# Designing an antibody against a HicB-like antitoxin

A glutamate projects from a helix of the target, a HicB-like antitoxin domain-containing protein from Methanomicrobiales, and all three heavy-chain binding loops of the starting antibody Fv meet it. Every structure and outcome here is a computational prediction, and none comes from an assay.

Target sequence: MRYTVMIREDEEGGFLASCPDLPGCHSEGDTLEDAISNIKEAILCYLESLKKDNLPIPMPALFETIDIASV

Starting design: VH: EVQLVESGGGVVQPGGSLRLSCAASGFTFSLGGMHWVRQAPGKGLEWVSVIRFFEGRTYYADSVKGRFSISRDDSKNSLYLQMNSLRTEDTALYYCAKEEFMRAPGTNDFSWVLAVWGQGTTVTVSS VL: QSVLTQPPSASGTPGQRVTISCSGSSSIIGSRDVNWYQQLPGTAPKLLIYSNSNRPSGVPDRFSGSKSGTSASLAISGLQSEDEADYYCAADSRNQYWVFGGGTKLTVL

In silico complex, binder last:
């Protein structure tokens, strides 16, 4: 199963990560590699918690990149 | 029930080495992190090191970087802290602590929380 | 360098309300969850408040936490003699390490 993550650099040079299909699933890292590792772990923990609570697992959305004319 | 029991503390001279152990029960080392946190006599809590189990990444406080090494042994369900080149300022009670991935009630907001602590093991570095 | 600042001491009388502050930078307290720990004399720290305001099971509801801007606060209502302890705020940094406040020694008069 594949979940899409969003990663942004913050103003201190670290990285913020989130998983849009899993509301509240976030992580960080000092490097991009750290942030990717941390969000993978957070996703696994999030899904394990839903399973323990007998809650439905959100199906991954289809994500697309759309070109927008410059403004 | 999650339990953590530290051991391996003792008295050593400056420049010496010591290996601390943390025996864990009630969970397996698959996800989350385990930490060492120390407390010098009469002082506050100071974070020392973490190992994250998922991909085995380790991090250290600047004060111990290059001298301390955190590791695990899954067959013994144990966490270790190898302490080399010990200094008098390393004198402290050393706790191991486990993260839990906790949700605020009525929300989907999750966070890592240092939720479970051992009783600690004492390290004294003196000449 | 990010530091969490607490008053070194606080005091109150039984039955009163006491608050303990924890202040830091916007990058630590402003954007991150704050936890609180109680450390009774001679014991390990115990989680008291997580994610700014949530109580784990077994923590009395007279303990409450809040966060506003770059400051977090632990409140203890109905103060009891067994509340005499050291209290620490803490925040996660980058999902990699923890930052602790210097601690507040609470005395019940």
């Amino acid at each position: 199963m594949r979940y899409t993550v969003m990663i942004r650099e913050d103003e201190e040079g670290g990285f913020l990560a989130s998983c849009p299909d899993l509301p509240g699933c976030h992580s960080e890292g000092d490097t991009l590699e750290d942030a990717i590792s941390n969000i993978k772990e957070a996703i696994l923990c999030y899904l394990e918690s839903l399973k323990k609570d007998n809650l439905p697992i959100p199906m991954p959305a289809l994500f697309e990149t759309i070109d927008i004319a410059s403004v | 029930e999650v339990q953590l029991v530290e051991s391996g503390g003792g008295v050593v001279q400056p420049g010496g080495s010591l290996r601390l152990s943390c025996a864990a029960s009630g969970f397996t080392f698959s996800l989350g992190g385990m930490h060492w946190v120390r407390q010098a006599p009469g002082k506050g809590l100071e974070w020392v090191s973490v190992i994250r189990f998922f991909e085995g990444r380790t991090y250290y406080a600047d004060s111990v970087k290059g001298r301390f090494s955190i590791s695990r042994d899954d067959s013994k369900n144990s966490l270790y802290l190898q302490m080399n080149s010990l200094r008098t300022e390393d004198t402290a009670l050393y706790y191991c602590a486990k993260e839990e991935f906790m949700r605020a009630p009525g929300t989907n907001d999750f966070s890592w929380v240092l939720a479970v602590w051992g009783q600690g093991t004492t390290v004294t570095v003196s000449s | 360098q990010s530091v969490l600042t607490q008053p070194p001491s606080a005091s109150g009388t039984p039955g009163q309300r006491v608050t303990i502050s924890c202040s830091g930078s916007s990058s630590i307290i402003g954007s991150r969850d704050v936890n609180w720990y109680q450390q009774l004399p001679g014991t390990a720290p115990k989680l008291l408040i997580y994610s700014n305001s949530n109580r784990p099971s077994g923590v009395p509801d007279r303990f409450s936490g809040s966060k506003s801007g770059t400051s977090a606060s632990l409140a203890i209502s109905g103060l009891q003699s067994e509340d005499e302890a050291d209290y620490y705020c803490a925040a996660d940094s980058r999902n990699q390490y923890w930052v602790f406040g210097g601690g507040t020694k609470l005395t019940v008069l």

That glutamate is Glu41. Target residues have no prefix, while H: and L: mark the binder's heavy and light chains. Numbering is sequential along each chain and follows no antibody scheme. Each candidate is made from, and compared with, the best design so far, called the parent.

## The helix and its acidic flanks

Would you expect H:p.Gly32Asn + H:p.Arg57Gln to loosen the binder's hold? The H:Gly32 backbone hydrogen-bonds to Glu41, while H:Arg57 forms a salt bridge with Asp34 and a hydrogen bond with Ser37.

Result: Yes, the predicted hold loosens greatly. The binder cannot be placed reliably, so its new contacts are unknown. Losing a positive charge beside an acidic helix may contribute.

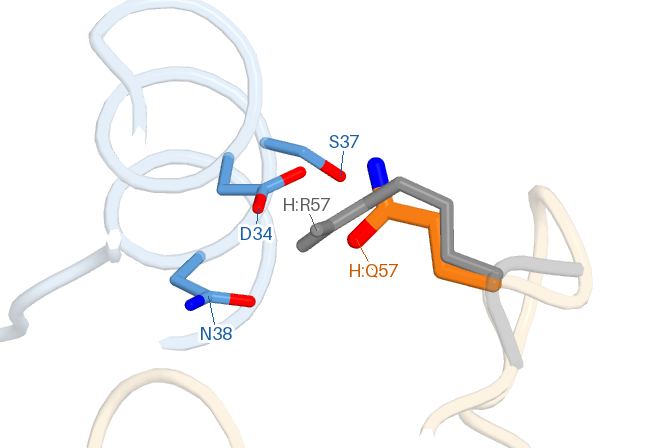
H:p.Arg57Gln laid onto the parent's pose near Asp34, Ser37 and Asn38, with the old side chain gray, the new one orange and target residues blue. Each close-up shows one of several predicted models, with close polar atoms joined by dashes; some don't hold up in repeat predictions, and the text doesn't count them.

Would the binder bind better or worse after H:p.Gly32Lys + L:p.Gln96Lys? H:Gly32 bonds to Glu41, and L:Gln96 hydrogen-bonds to Asp34 and the Asp30 backbone.

Result: Far better, by prediction, and this candidate becomes the parent. H:Lys32 forms a salt bridge with Glu48, L:Lys96 pairs with Asp30 and Asp34, and H:Phe53 gains contact with Glu41. Matching charges at both ends of the site probably helps, though neither lysine can be credited alone.

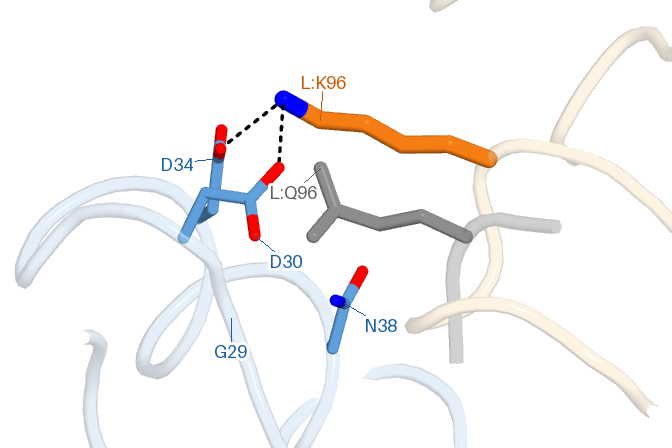
L:p.Gln96Lys beside Gly29, Asp30, Asp34 and Asn38.

What do you predict for complex formation after H:p.Asn108Gln + L:p.Lys96His? H:Asn108 grazes Pro23 and Gly24, and L:Lys96 pairs with Asp30 and Asp34.

Result: Complex formation is predicted to be disfavoured. H:Gln108 rests against Pro23, while L:His96 bonds to Ser27 and touches Asn38. A mostly neutral histidine seems a poor substitute for a lysine serving two carboxylates.

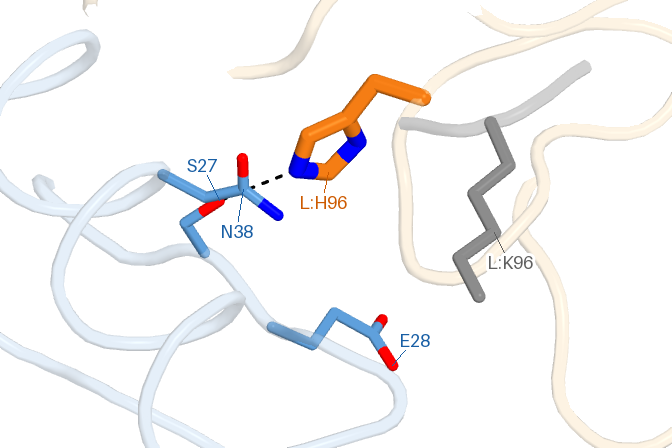
L:p.Lys96His near Ser27, Glu28 and Asn38, with the parent laid onto the new pose.

## The rim around Glu48

How would you characterise the effect of H:p.Thr28Val + H:p.Phe110Val? H:Thr28 hydrogen-bonds to Glu48. H:Phe110 lies against Tyr46, and its backbone bonds to Gly24 and His26.

Result: Neutral, with computed binding about the same, so the parent stays. The pose shifts, H:Val28 has no lasting contact, and H:Val110 touches Gly24 and Tyr46. Neither the hydroxyl nor the ring appears essential, although new contacts elsewhere may compensate.

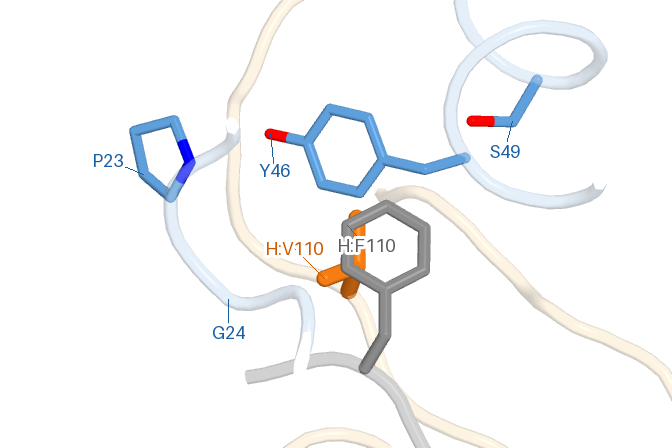
H:p.Phe110Val with Pro23, Gly24, Tyr46 and Ser49.

Does H:p.Lys32Phe + L:p.Tyr97Arg disrupt association? H:Lys32 pairs with Glu48, while L:Tyr97 has no consistent target partner.

Result: Yes, modelled association is severely disrupted. In a shifted pose, L:Arg97 reaches Asp30 but H:Phe32 finds no stable contact. A new salt bridge to an aspartate the parent already engages apparently cannot repay the one lost at Glu48.

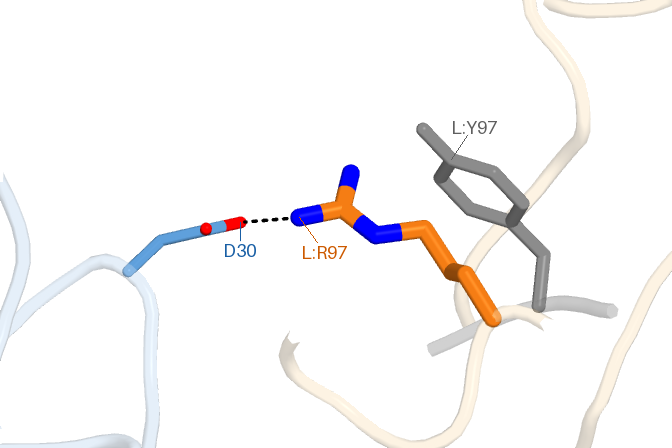
L:p.Tyr97Arg beside Asp30.

Would you expect H:p.Thr28Arg + H:p.Phe54Trp to loosen the hold? H:Thr28 bonds to Glu48, and H:Phe54 sits against Ser37, Lys40 and Glu41.

Result: Yes, it is predicted to loosen greatly. H:Arg28 finds no steady partner despite its charge, H:Trp54 touches Leu44 instead of Ser37, and H:Arg57 leaves Glu41 for Asp34. Since an earlier candidate tolerates losing the threonine, the added bulk at either position is a likelier cause.

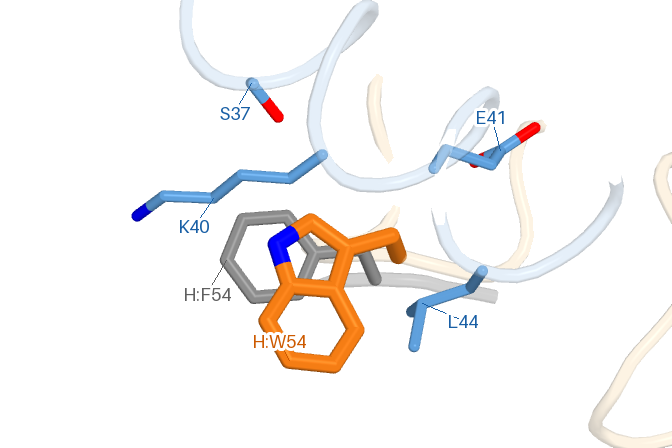
H:p.Phe54Trp with Ser37, Lys40, Glu41 and Leu44.

## The light chain and the strands

Would binding be better or worse after L:p.Arg32His + L:p.Arg94Leu? L:Arg32 pairs with Glu28, and L:Arg94 forms salt bridges with Asp10, Glu28 and Asp30.

Result: Worse, according to the prediction. The binder repositions, with L:His32 hydrogen-bonding to Glu28 and L:Leu94 lying along His26, Ser27 and Glu28. These contacts probably cannot replace two positive charges facing an acidic cluster.

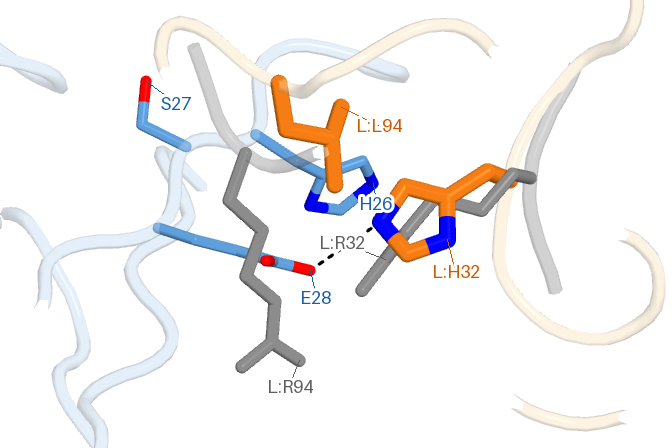
L:p.Arg32His + L:p.Arg94Leu near His26, Ser27 and Glu28, with the parent laid onto the new pose.

What happens to complex formation with H:p.Tyr59Phe + L:p.Ser27Glu? H:Tyr59 only brushes Asp34, as L:Ser27 does Glu12.

Result: It is predicted to be essentially unaffected, and the parent stays. H:Phe59 makes no lasting contact, and L:Glu27 hardly reaches Glu12. Both seem peripheral enough to tolerate these mutations, even the added negative charge.

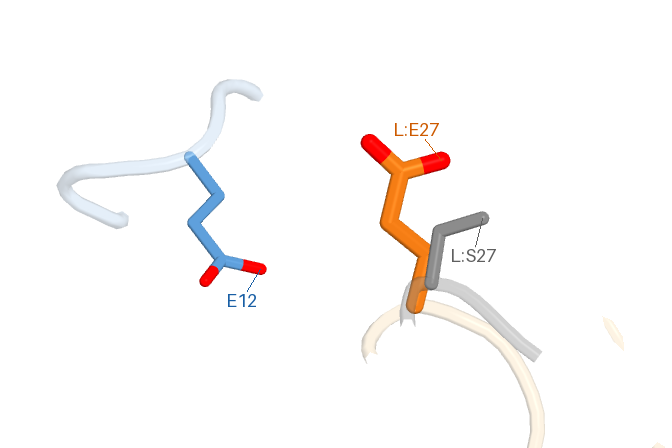
L:p.Ser27Glu beside Glu12.

## The heavy-chain loops at Glu41 and His26

How would you characterise H:p.Arg52Ile + H:p.Asp109Tyr? H:Arg52 lies against Glu41 and forms a salt bridge with it, while H:Asp109 touches His26.

Result: Strongly unfavourable for predicted binding. No dependable pose emerges. Isoleucine cannot balance the charge of Glu41, a plausible cause, but the bulky tyrosine may also contribute.

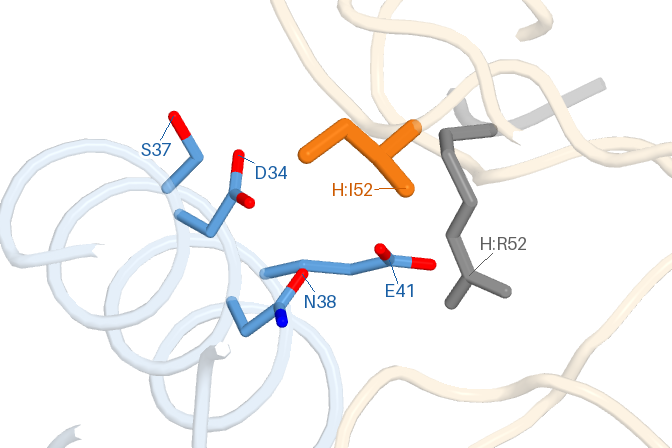
H:p.Arg52Ile with Asp34, Ser37, Asn38 and Glu41.

Does H:p.Arg57Asn + H:p.Phe101Tyr disrupt association? H:Arg57 touches Ser37, bonds to Asn38 and pairs with Glu41. H:Phe101 rests on Cys25, Ala42 and Cys45.

Result: Yes, association is predicted to weaken. H:Tyr101 hydrogen-bonds to the Gly24 and His26 backbones, but H:Asn57 only skims Asp34 and Ser37. Losing the arginine's reach and charge may outweigh the new bonds.

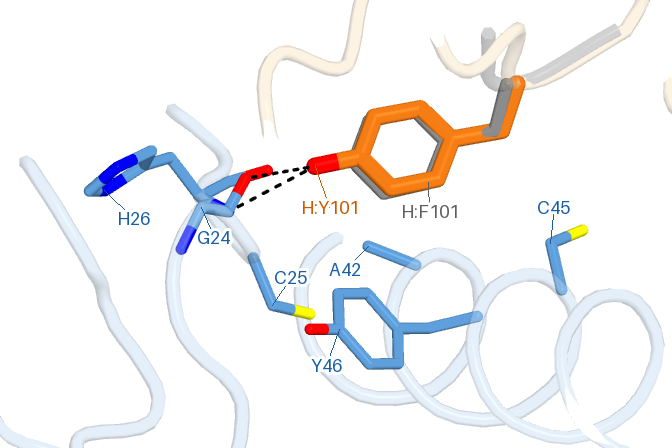
H:p.Phe101Tyr among Gly24, Cys25, His26, Ala42 and Cys45.

Would you expect H:p.Thr28Leu + H:p.Arg57Leu to loosen the hold? H:Thr28 bonds to Glu48, and H:Arg57 engages Ser37, Asn38 and Glu41.

Result: Yes, the computed hold is far weaker. H:Leu28 has no stable partner, and H:Leu57 leans on Asp34. The pose shifts, and H:Glu99 lies close to Glu41, suggesting that an attraction has been exchanged for a repulsion.

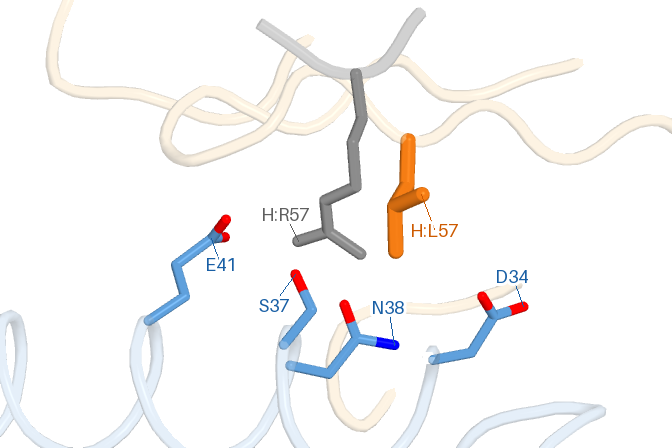
H:p.Arg57Leu with Asp34, Ser37, Asn38 and Glu41.

Would binding be better or worse after H:p.Asn108His + H:p.Asp109Leu? H:Asn108 lightly touches Pro23 and Gly24, and H:Asp109 rests against His26.

Result: Far worse in the model. H:His108 grazes Pro23 and Tyr46, H:Leu109 loses His26, and the binder shifts. These small local losses hardly explain so large a drop, but the original residues may help shape their loop.

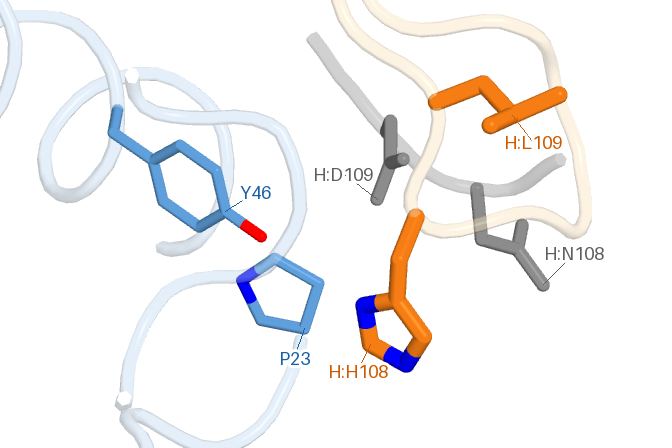
H:p.Asn108His + H:p.Asp109Leu near Pro23 and Tyr46, with the parent laid onto the new pose.

## Across both chains

What do you predict for complex formation after H:p.Asp109Gln + L:p.Asn95Ser? H:Asp109 touches His26, while L:Asn95 bonds to Ser27 and lies against Asn38.

Result: It is predicted to be disfavoured. H:Gln109 loses His26, and the shorter L:Ser95 keeps Asn38 but not the Ser27 bond. Either loss could weaken the grip on this strand.

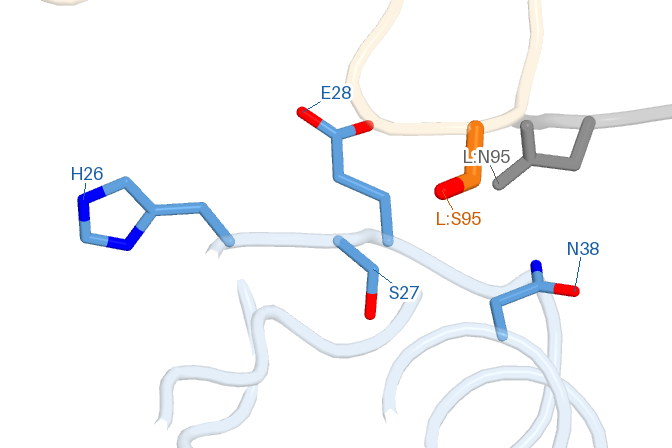
L:p.Asn95Ser with His26, Ser27, Glu28 and Asn38.

How would you characterise H:p.Arg52Gly + L:p.Ser26Leu? H:Arg52 pairs with Glu41, whereas L:Ser26 scarcely meets Glu12.

Result: Unfavourable, with predicted binding suffering greatly and no trustworthy pose. Both candidates lacking H:Arg52 end this way despite different companion mutations, which suggests that its salt bridge anchors the interface.

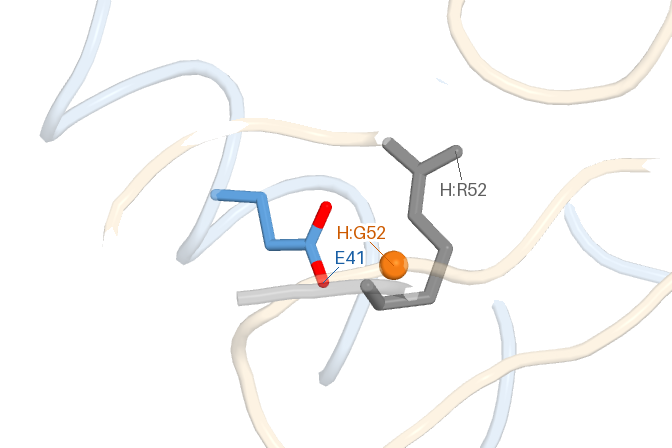
H:p.Arg52Gly beside Glu41.

Does H:p.Phe53Tyr + L:p.Ser27Arg disrupt association? H:Phe53 covers Glu41, Leu44 and Cys45, and its backbone bonds to Glu41. L:Ser27 just brushes Glu12.

Result: Yes, computed association weakens. L:Arg27 gains salt bridges with Asp10 and Glu12, but the pose shifts and H:Tyr53 loses both Leu44 and the backbone bond. The hydroxyl may suit this nonpolar patch poorly, or the new arginine may pull the binder out of position.

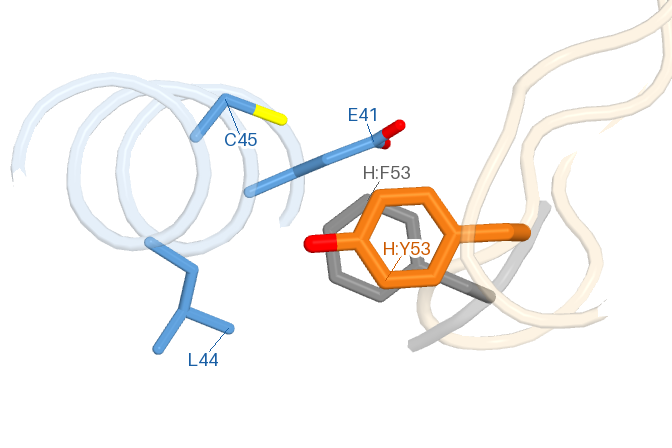
H:p.Phe53Tyr with Glu41, Leu44 and Cys45.

## The helix face from Ser37 to Glu48

Would you expect H:p.Phe54Val + H:p.Phe101Tyr to loosen the hold? H:Phe54 touches Ser37, Lys40 and Glu41, with a backbone bond to Glu41. H:Phe101 contacts Cys25, Ala42 and Cys45.

Result: No, the predicted hold tightens, and this candidate becomes the parent. Both new residues keep those contacts, and H:Tyr101 adds a hydrogen bond to the His26 backbone. That bond, an easier fit for the smaller valine, or both may explain the gain. The earlier loss with this tyrosine therefore probably reflects the removal of H:Arg57.

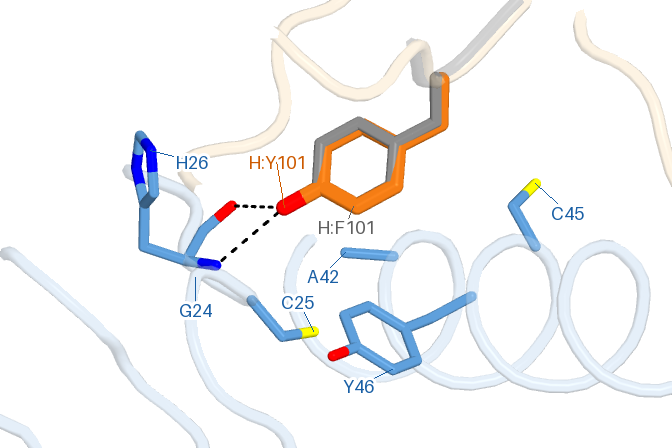
H:p.Phe101Tyr with Cys25, His26, Ala42, Cys45 and Tyr46.

Would binding be better or worse after H:p.Phe53Ala + L:p.Asn95Arg? H:Phe53 covers Glu41, Leu44 and Cys45, while L:Asn95 bonds to Ser27 and touches Asn38.

Result: Far worse, as computed. H:Ala53 retains only Glu41, and neighbouring H:Val54 loses contacts too. L:Arg95 gives up Ser27 for a salt bridge with Glu41, which apparently cannot make up for the lost packing.

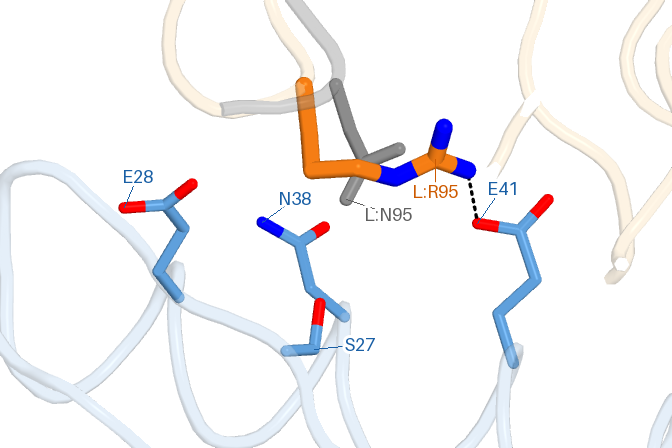
L:p.Asn95Arg with Ser27, Glu28, Asn38 and Glu41.

What happens to complex formation with H:p.Lys32Tyr + L:p.Asn95Arg? H:Lys32 pairs with Glu48, and L:Asn95 meets Ser27 and Asn38.

Result: It is predicted to be disfavoured. H:Tyr32 rests on Cys45 and the Glu48 salt bridge is gone. L:Arg95 again pairs with Glu41, but H:Glu99 also comes close to that glutamate. The lost lysine and this repulsion may both count.

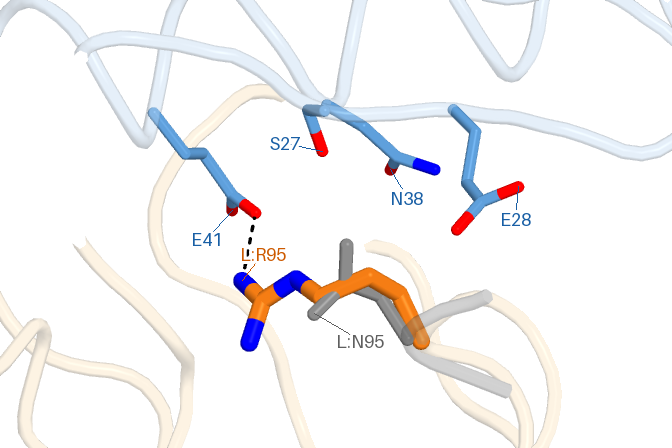
L:p.Asn95Arg near Ser27, Glu28, Asn38 and Glu41.

## What the target wants from a binder

The best design carries H:p.Gly32Lys + H:p.Phe54Val + H:p.Phe101Tyr + L:p.Gln96Lys. It is predicted to bind far better than the start, and its interface is modelled with confidence.

Final design: VH: EVQLVESGGGVVQPGGSLRLSCAASGFTFSLKGMHWVRQAPGKGLEWVSVIRFVEGRTYYADSVKGRFSISRDDSKNSLYLQMNSLRTEDTALYYCAKEEYMRAPGTNDFSWVLAVWGQGTTVTVSS VL: QSVLTQPPSASGTPGQRVTISCSGSSSIIGSRDVNWYQQLPGTAPKLLIYSNSNRPSGVPDRFSGSKSGTSASLAISGLQSEDEADYYCAADSRNKYWVFGGGTKLTVL

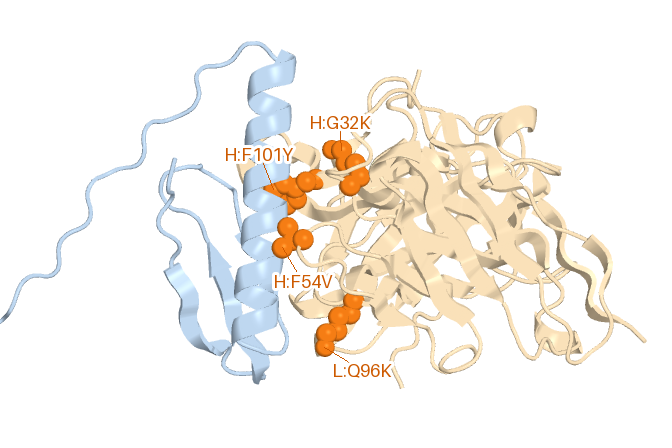
The whole final complex, with the target pale blue, the binder pale orange and side chains that differ from the start as orange spheres.

The predictions favour long, positive side chains placed against the target's carboxylates. H:Arg52 and H:Arg57 serve Glu41, H:Lys32 serves Glu48, and L:Lys96 serves Asp30 and Asp34, while L:Arg32 and L:Arg94 cover the cluster around Glu28. Because mutations come in pairs, each individual role remains an inference.

Between these charges, the predictions favour close packing: phenylalanine at H:53 over Leu44 and Cys45, compact valine at H:54, and tyrosine at H:101, which combines ring contacts with a bond to the target's backbone. H:Trp112 also lies on the helix, though no candidate tests it. Along the strand, the short polar H:Asp109 and L:Asn95 appear worth keeping.

The same predictions argue against removing the paired positive charges, shrinking H:Phe53, enlarging H:54 or bringing H:Glu99 close to Glu41. An extra salt bridge is not enough, since candidates that gain one through a new arginine while losing established contacts are all predicted to bind less well.